Q: The target is a putative PIN-family toxin component of a toxin-antitoxin system from Candidatus Uhrbacteria: MITAVIDTNVLIDATADLSGYAHQVIALVVEGNVKAVASRRIEDEYRALIAKAADKRARQELDEFFDMVARVRTHERAEARSKDREDQKFLDCASTAGADFIITNDHHLLDLGASGTTKIITPEEFISLSHAAQDPEGKSAWASWVKEIFGK

The starting design is a 68-residue minibinder: SLEEALAQFFSPADQEALFEVRDYYRQLEREGKSDEEIAAALEKSPGKLNSPLQIKALEWQREKRAAQ

Predicted complex (target, then binder):
Amino acid sequence: MITAVIDTNVLIDATADLSGYAHQVIALVVEGNVKAVASRRIEDEYRALIAKAADKRARQELDEFFDMVARVRTHERAEARSKDREDQKFLDCASTAGADFIITNDHHLLDLGASGTTKIITPEEFISLSHAAQDPEGKSAWASWVKEIFGK
Amino acid sequence: SLEEALAQFFSPADQEALFEVRDYYRQLEREGKSDEEIAAALEKSPGKLNSPLQIKALEWQREKRAAQ
């Protein structure tokens, strides 16, 4: 299962636009198709956002997301450094969990591109890759990629 | 090098799983399987082999094409 760290700004965007890619990411977590991981510091930000949600529907949706989040006790520091000190918790959590992705709209994180083997991408990019991987042509692209990389 | 490129995208555990895919692919080629038969076999590979590897492989392909 894909493991991701979800930036708090993705939750904000998800509740603001139910048809947006951020909302689609949250839906994948609630459905159990993506494993979201968070440290205590990240969970505290999620709780603060939920407490401020004025809309009952938004609060319920964020609660469903939060119930699916797996707690990670941070014990590793990522080598990558964000210019924004508040972003470092996402990098450290991803390093500790061995996360496949950090999903964010923050350009400070996105400018890094990666932290170790954790890729830093937007909700739109993640949804596009997820759809391509499940598409029958996406499965053909997998076999073509394997042939391209390992073929004679 | 290919090893250096793979290390940028894939963890050591992912690389180990990917090399199992490589070995399986090369075995199927040696057996004379068609591209269609090989594609079907790769979809049926055991374990969690395909989901995170497929997504990362597609990202690799998109990055390489965008850099053209």

How does it sit on the target?

A: Every structure and binding effect described here is computed, not measured. The binder has four helices. Helix 2, with parts of the others, gathers around a target helix bearing Trp142, Trp145, Val146, Ile149 and Phe150. Binder helix 4 also covers a hydrophobic patch formed by the target's Ile2, Phe101, Leu129 and Ala133, bordered by its charged Asp100 and Lys119. Each round of swaps in the binder is compared with the running best, initially this design.

Q: What happens with S51P?

A: Ser51, in binder helix 4, only grazes the target's Ile2. The variant ranks lower. It has no reliable pose, so contacts cannot explain the result.

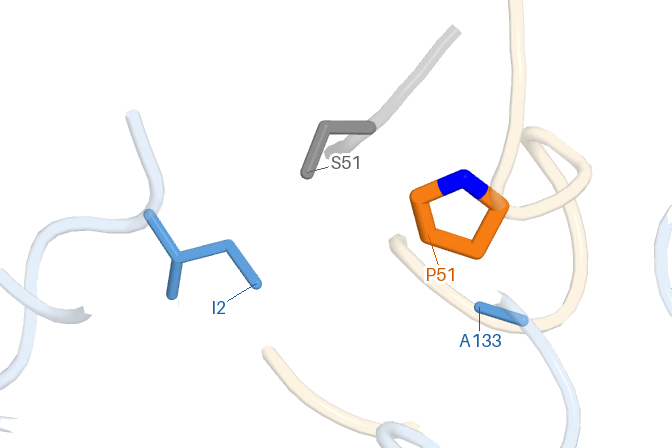
S51P overlaid on the earlier pose near target Ile2 and Ala133, with the old side chain gray, the new one orange and target residues blue. Throughout, dashed lines are the polar contacts of just the one model drawn; the text counts only contacts that most of the models share.

Q: What about D35T+K56L?

A: Asp35 in binder helix 3 forms a salt bridge with target Lys147. Binder Lys56, in helix 4, forms another with target Asp100 and hydrogen-bonds to the backbone of target Thr117. Predicted binding is weaker, and the binder's placement is uncertain. Removing two charge pairs may be responsible, though their effects cannot be separated.

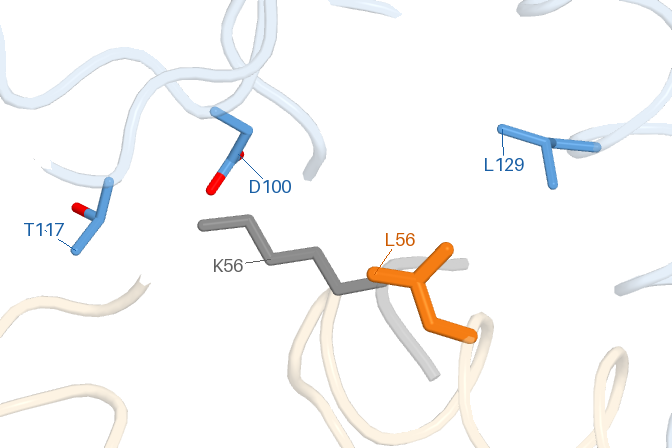
K56L overlaid on the earlier pose, with target Asp100, Thr117 and Leu129.

Q: How does I55E+E59N fare?

A: Both lie in helix 4. Binder Ile55 rests on the target's Ile2, Phe101, Leu129 and Ala133, while binder Glu59 lies against target Leu129 and Lys119, forming a salt bridge with the latter. The pair is predicted to be harmful. No dependable pose emerges, but a charge facing a hydrophobic patch is a plausible cost.

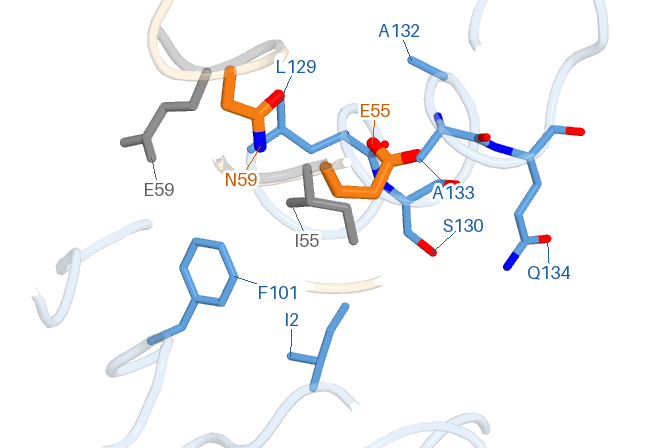
I55E+E59N overlaid on the earlier pose, near target Ile2, Phe101, Leu129 and Ala133.

Q: And Q8S+L18D?

A: Gln8 in binder helix 1 brushes target Gly116 and Thr117, and Leu18 in binder helix 2 presses against target Trp145 and Phe150. This variant ranks far lower. It cannot be placed with confidence. Aspartate is costly to bury against aromatic rings, making it the likelier culprit, though Q8S may contribute.

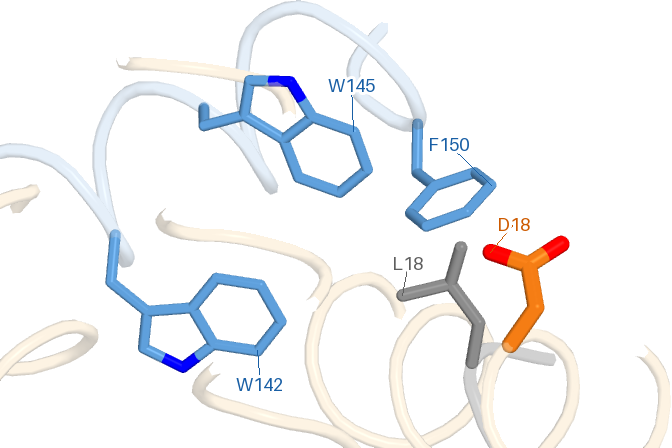
L18D overlaid on the earlier pose, with target Trp142, Trp145 and Phe150.

Q: What does E59L do?

A: It replaces the binder glutamate that touches target Leu129 and pairs with target Lys119. Predicted binding is much stronger, and this becomes the running best. Leucine keeps contact with both residues, although that salt bridge goes, as does one from binder Glu63 to the same lysine. The site seems to value a nonpolar partner for the target's leucine and the lysine's hydrocarbon stem above charge pairing.

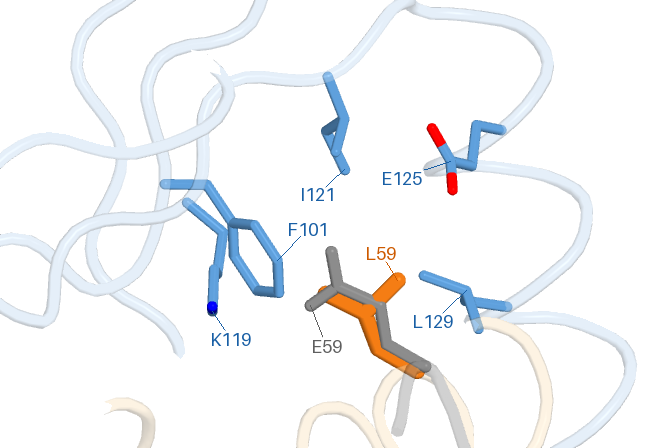
E59L among target Phe101, Lys119, Ile121, Glu125 and Leu129.

Q: With Leu59 carried forward, what comes of L6V+L59F?

A: Leu6 in binder helix 1 scarcely reaches target Trp145, and binder Leu59 sits against target Lys119 and Leu129. The design is much less likely to bind, by the model. The valine meets target Trp145 and Ile149, and the phenylalanine adds target Ile121, but binder Asn50, Lys56 and Gln61 lose hydrogen bonds. The larger ring may shift the binder, although neither swap is isolated.

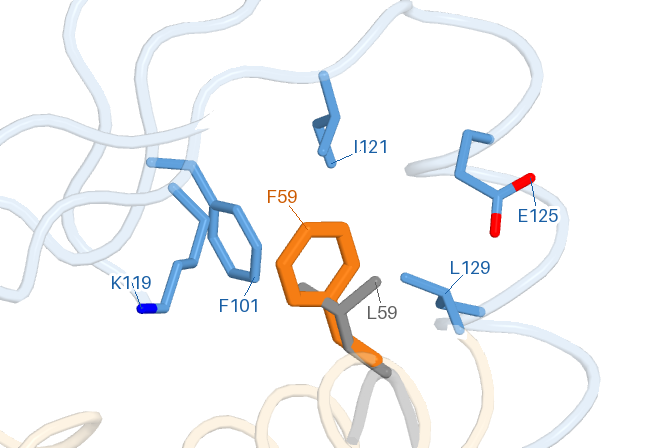
L59F beside target Lys119, Ile121 and Leu129.

Q: How about P52W?

A: Pro52, early in binder helix 4, nestles against the target's Met1, Ile2 and Asp100. The swap is predicted to be very harmful. Tryptophan keeps the first two contacts, but neither it nor binder Lys56 packs against target Asp100, and binder Asn50 loses its hydrogen bond. This corner probably suits a compact residue.

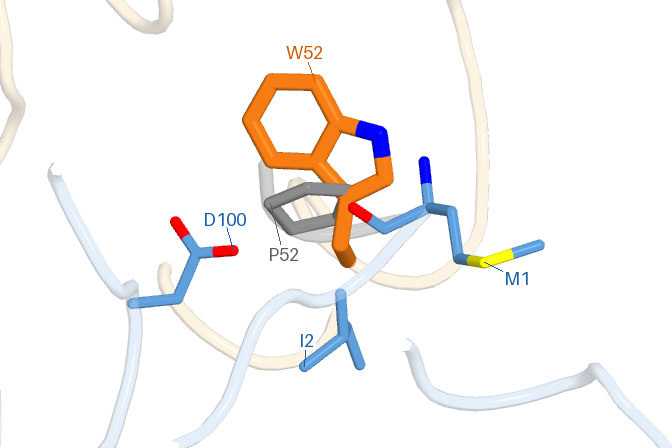
P52W with target Met1, Ile2 and Asp100.

Q: Where does N50T+L59A land?

A: Asn50, in a binder loop, hydrogen-bonds to target Ser130, while binder Leu59 contacts target Lys119 and Leu129. The variant ranks far lower. Threonine finds no steady partner, and alanine touches target Phe101 and Leu129 but misses Lys119. Either the lost hydrogen bond or the shorter side chain could account for it.

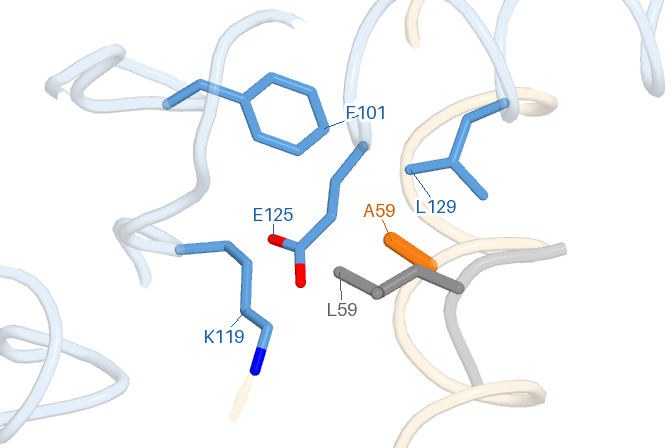
L59A near target Phe101, Lys119 and Leu129.

Q: What follows from A39N+I55L?

A: Ala39 in binder helix 3 skims target Ala143, and binder Ile55 covers target Ile2, Phe101 and Leu129. The pair ranks higher and joins E59L in the running best. Binder Asn39 hydrogen-bonds to target Lys147, while the leucine keeps the patch and adds target Ser130. Either gain might outweigh the salt bridge lost between binder Glu43 and target Lys139.

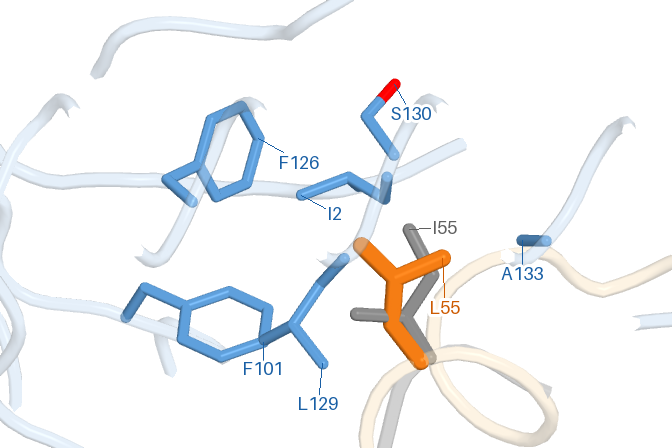
I55L against target Ile2, Phe101, Leu129 and Ser130.

Q: What is the effect of K48P?

A: Lys48 lies in a binder loop with no lasting target contact. The swap is predicted to be harmless, ranking about the same, and is not kept. Proline also stays clear of the target, which probably explains the tolerance.

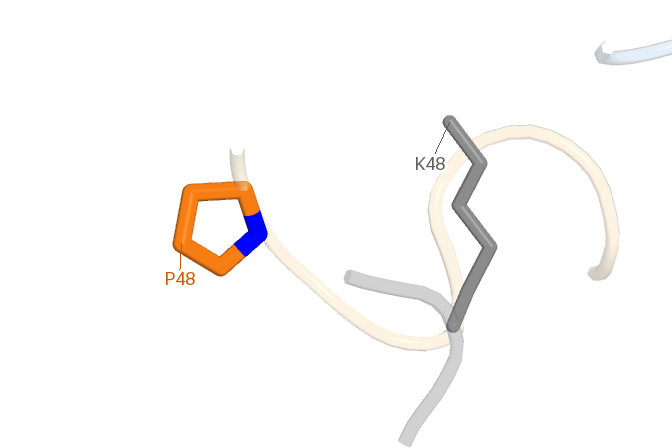
K48P with the earlier binder overlaid on the new pose, and no target residue near enough to draw.

Q: And A57I?

A: Ala57 in binder helix 4 tucks against target Trp142 and Trp145. Predicted binding is much weaker. Isoleucine touches the same rings, but binder Gln54 and Gln61 lose hydrogen bonds to the target backbone, and binder Trp60 leaves target Ile149. The added bulk may displace these neighbors.

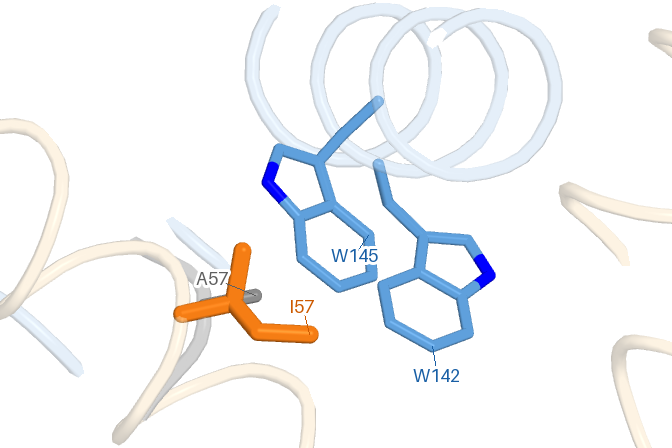
A57I beside target Trp142 and Trp145.

Q: What does the round with Q54M+A57I show?

A: Binder Gln54, a helical turn from that alanine, contacts target Trp142 and Ala133 and hydrogen-bonds to the latter's backbone. The combination ranks lower. Methionine adds contact with target Gly138 but cannot donate that bond, and binder Leu18 and Phe19 leave target Phe150. The drop is smaller than with A57I alone, so the flexible methionine may partly accommodate the isoleucine.

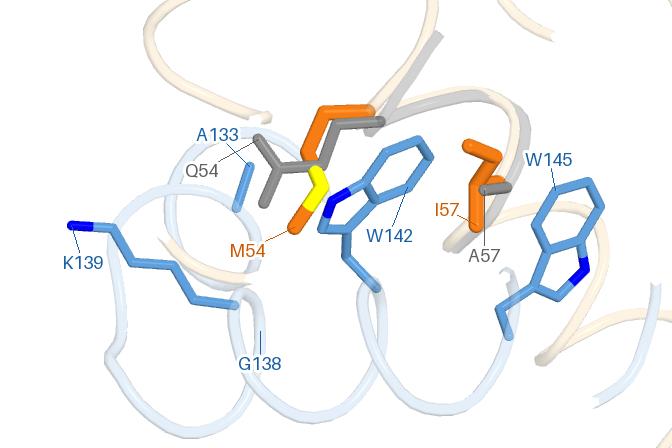
Q54M+A57I with target Ala133, Gly138, Trp142 and Trp145.

Q: How does K48P+A57I compare?

A: It changes the binder's free loop lysine and its alanine beside target Trp142 and Trp145. By the model, binding is far less likely. Proline still has no steady partner, isoleucine now meets target Trp145 and Ile149, and binder Phe10 and Leu18 lose that tryptophan. The single swaps point to A57I as the cause.

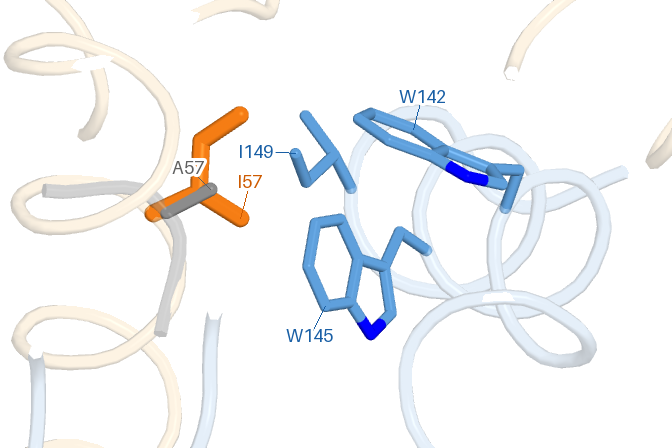
A57I near target Trp142, Trp145 and Ile149.

Q: What about R26W?

A: Arg26 in binder helix 2 hydrogen-bonds to the backbone of target Phe150. The variant ranks far lower. Tryptophan makes no stable contact, and the binder adopts a different pose, suggesting that arginine's long polar reach helps position it at the end of the target helix.

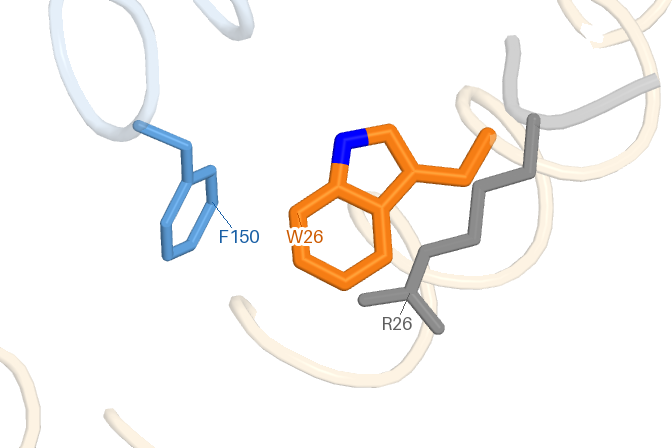
R26W with target Phe150.

Q: What happens with A57F?

A: This again replaces the binder methyl group facing target Trp142 and Trp145. It is predicted to be harmful. Phenylalanine keeps both and adds target Ala141, but binder Trp60 and Gln61 lose contacts. Crowding is again plausible, though size cannot be everything, since the smaller, branched isoleucine costs more on its own.

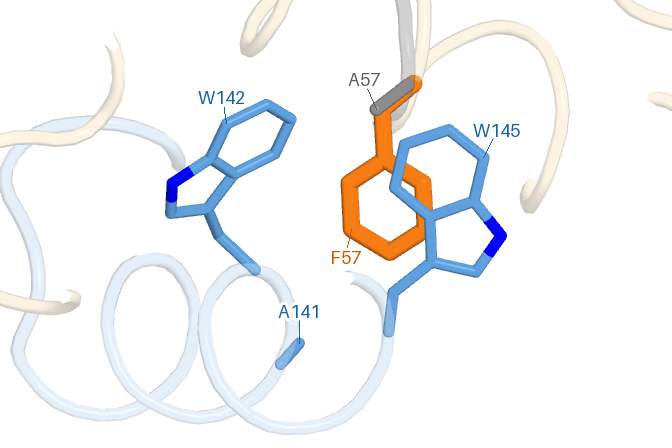
A57F beside target Ala141, Trp142 and Trp145.

Q: How does Y25Q fare?

A: Tyr25 in binder helix 2 spreads across the target's Val146, Lys147, Phe150 and Gly151. Predicted binding is weaker. Glutamine retains only the lysine contact, presumably because it lacks the ring's broad face.

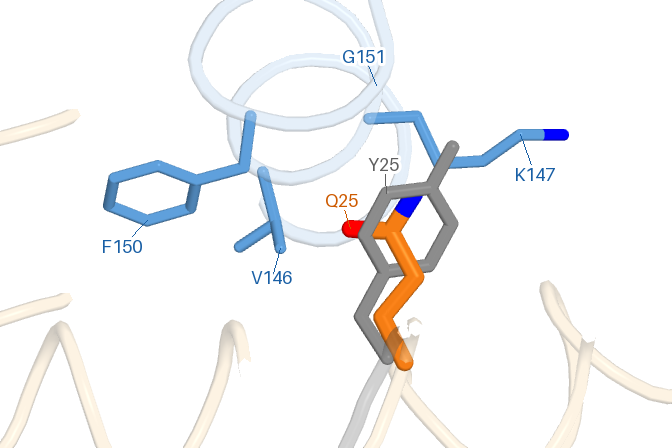
Y25Q with target Val146, Lys147, Phe150 and Gly151.

Q: And Y25V?

A: The same tyrosine, covering the end of the target helix, becomes a short hydrophobic residue. This ranks far lower. Valine reaches only target Val146, and binder Asn39 loses its hydrogen bond to target Lys147. Hydrophobicity without reach appears insufficient here.

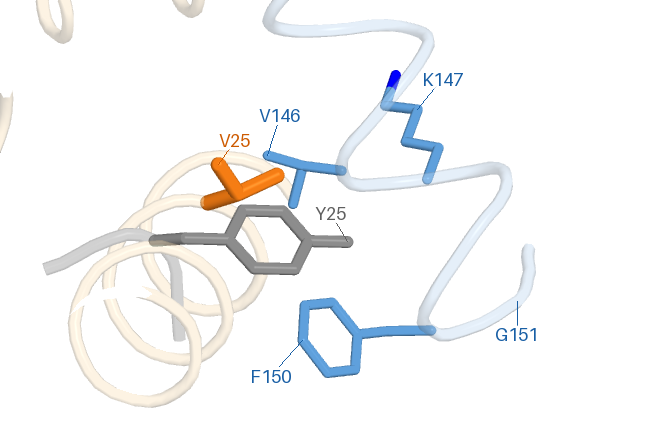
Y25V with target Val146, Lys147, Phe150 and Gly151.

Q: What comes of S51P+A57I?

A: Binder Ser51 lightly touches target Ile2, and binder Ala57 faces the target's two tryptophans. The pair is predicted to be harmful. Proline settles against target Ile2 and isoleucine keeps both rings, but binder Phe19, Leu42 and Leu53 lose contacts. The penalty is milder than for A57I alone, although S51P is unfavorable in the starting design, so these effects do not seem simply additive.

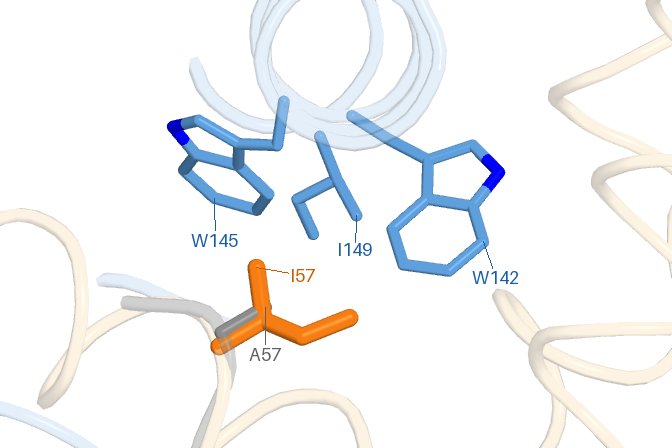
A57I with target Trp142, Trp145 and Ile149.

Q: Which design is best overall?

A: The one carrying A39N+I55L+E59L, which ranks far higher than the start and has a confidently predicted interface: SLEEALAQFFSPADQEALFEVRDYYRQLEREGKSDEEINAALEKSPGKLNSPLQLKALLWQREKRAAQ

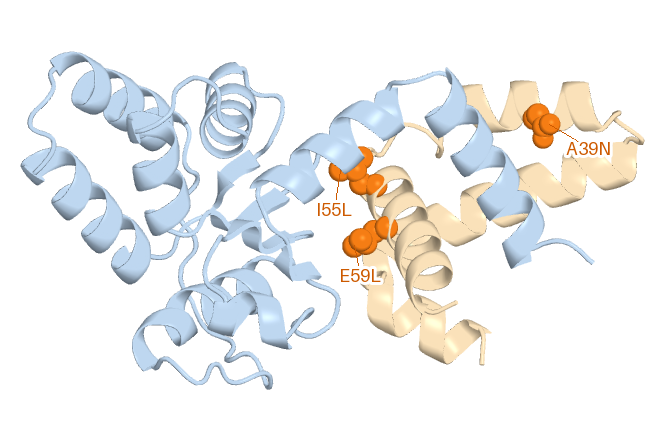
The whole final complex, target pale blue and binder pale orange, with the side chains changed by A39N+I55L+E59L as orange spheres.

Q: So what does this target want from a binder?

A: The predictions favor closely fitted nonpolar packing on two surfaces. Over the target's Ile2, Phe101, Leu129 and the stem of its Lys119, they favor leucine at binder positions 55 and 59. The evidence is clearest at 59, where leucine alone outranks a salt-bridging glutamate. Around the target helix from Trp142 to Phe150, they favor a hydrophobic residue at binder position 18, a broad aromatic at 25 and a small alanine at 57.

At the edges, the favored binder keeps a compact Pro52 and hydrogen bonds from Arg26, Asn39, Gln54, Lys56 and Gln61, though most of these are not assessed singly. The predictions argue against bulk at 52 or 57 and against removing the ring at 25. Paired swaps also caution against acidic residues at 18 or 55, and against much larger or smaller side chains at 59. Extra contact from one side chain is a poor guide to predicted binding when its neighbors lose theirs.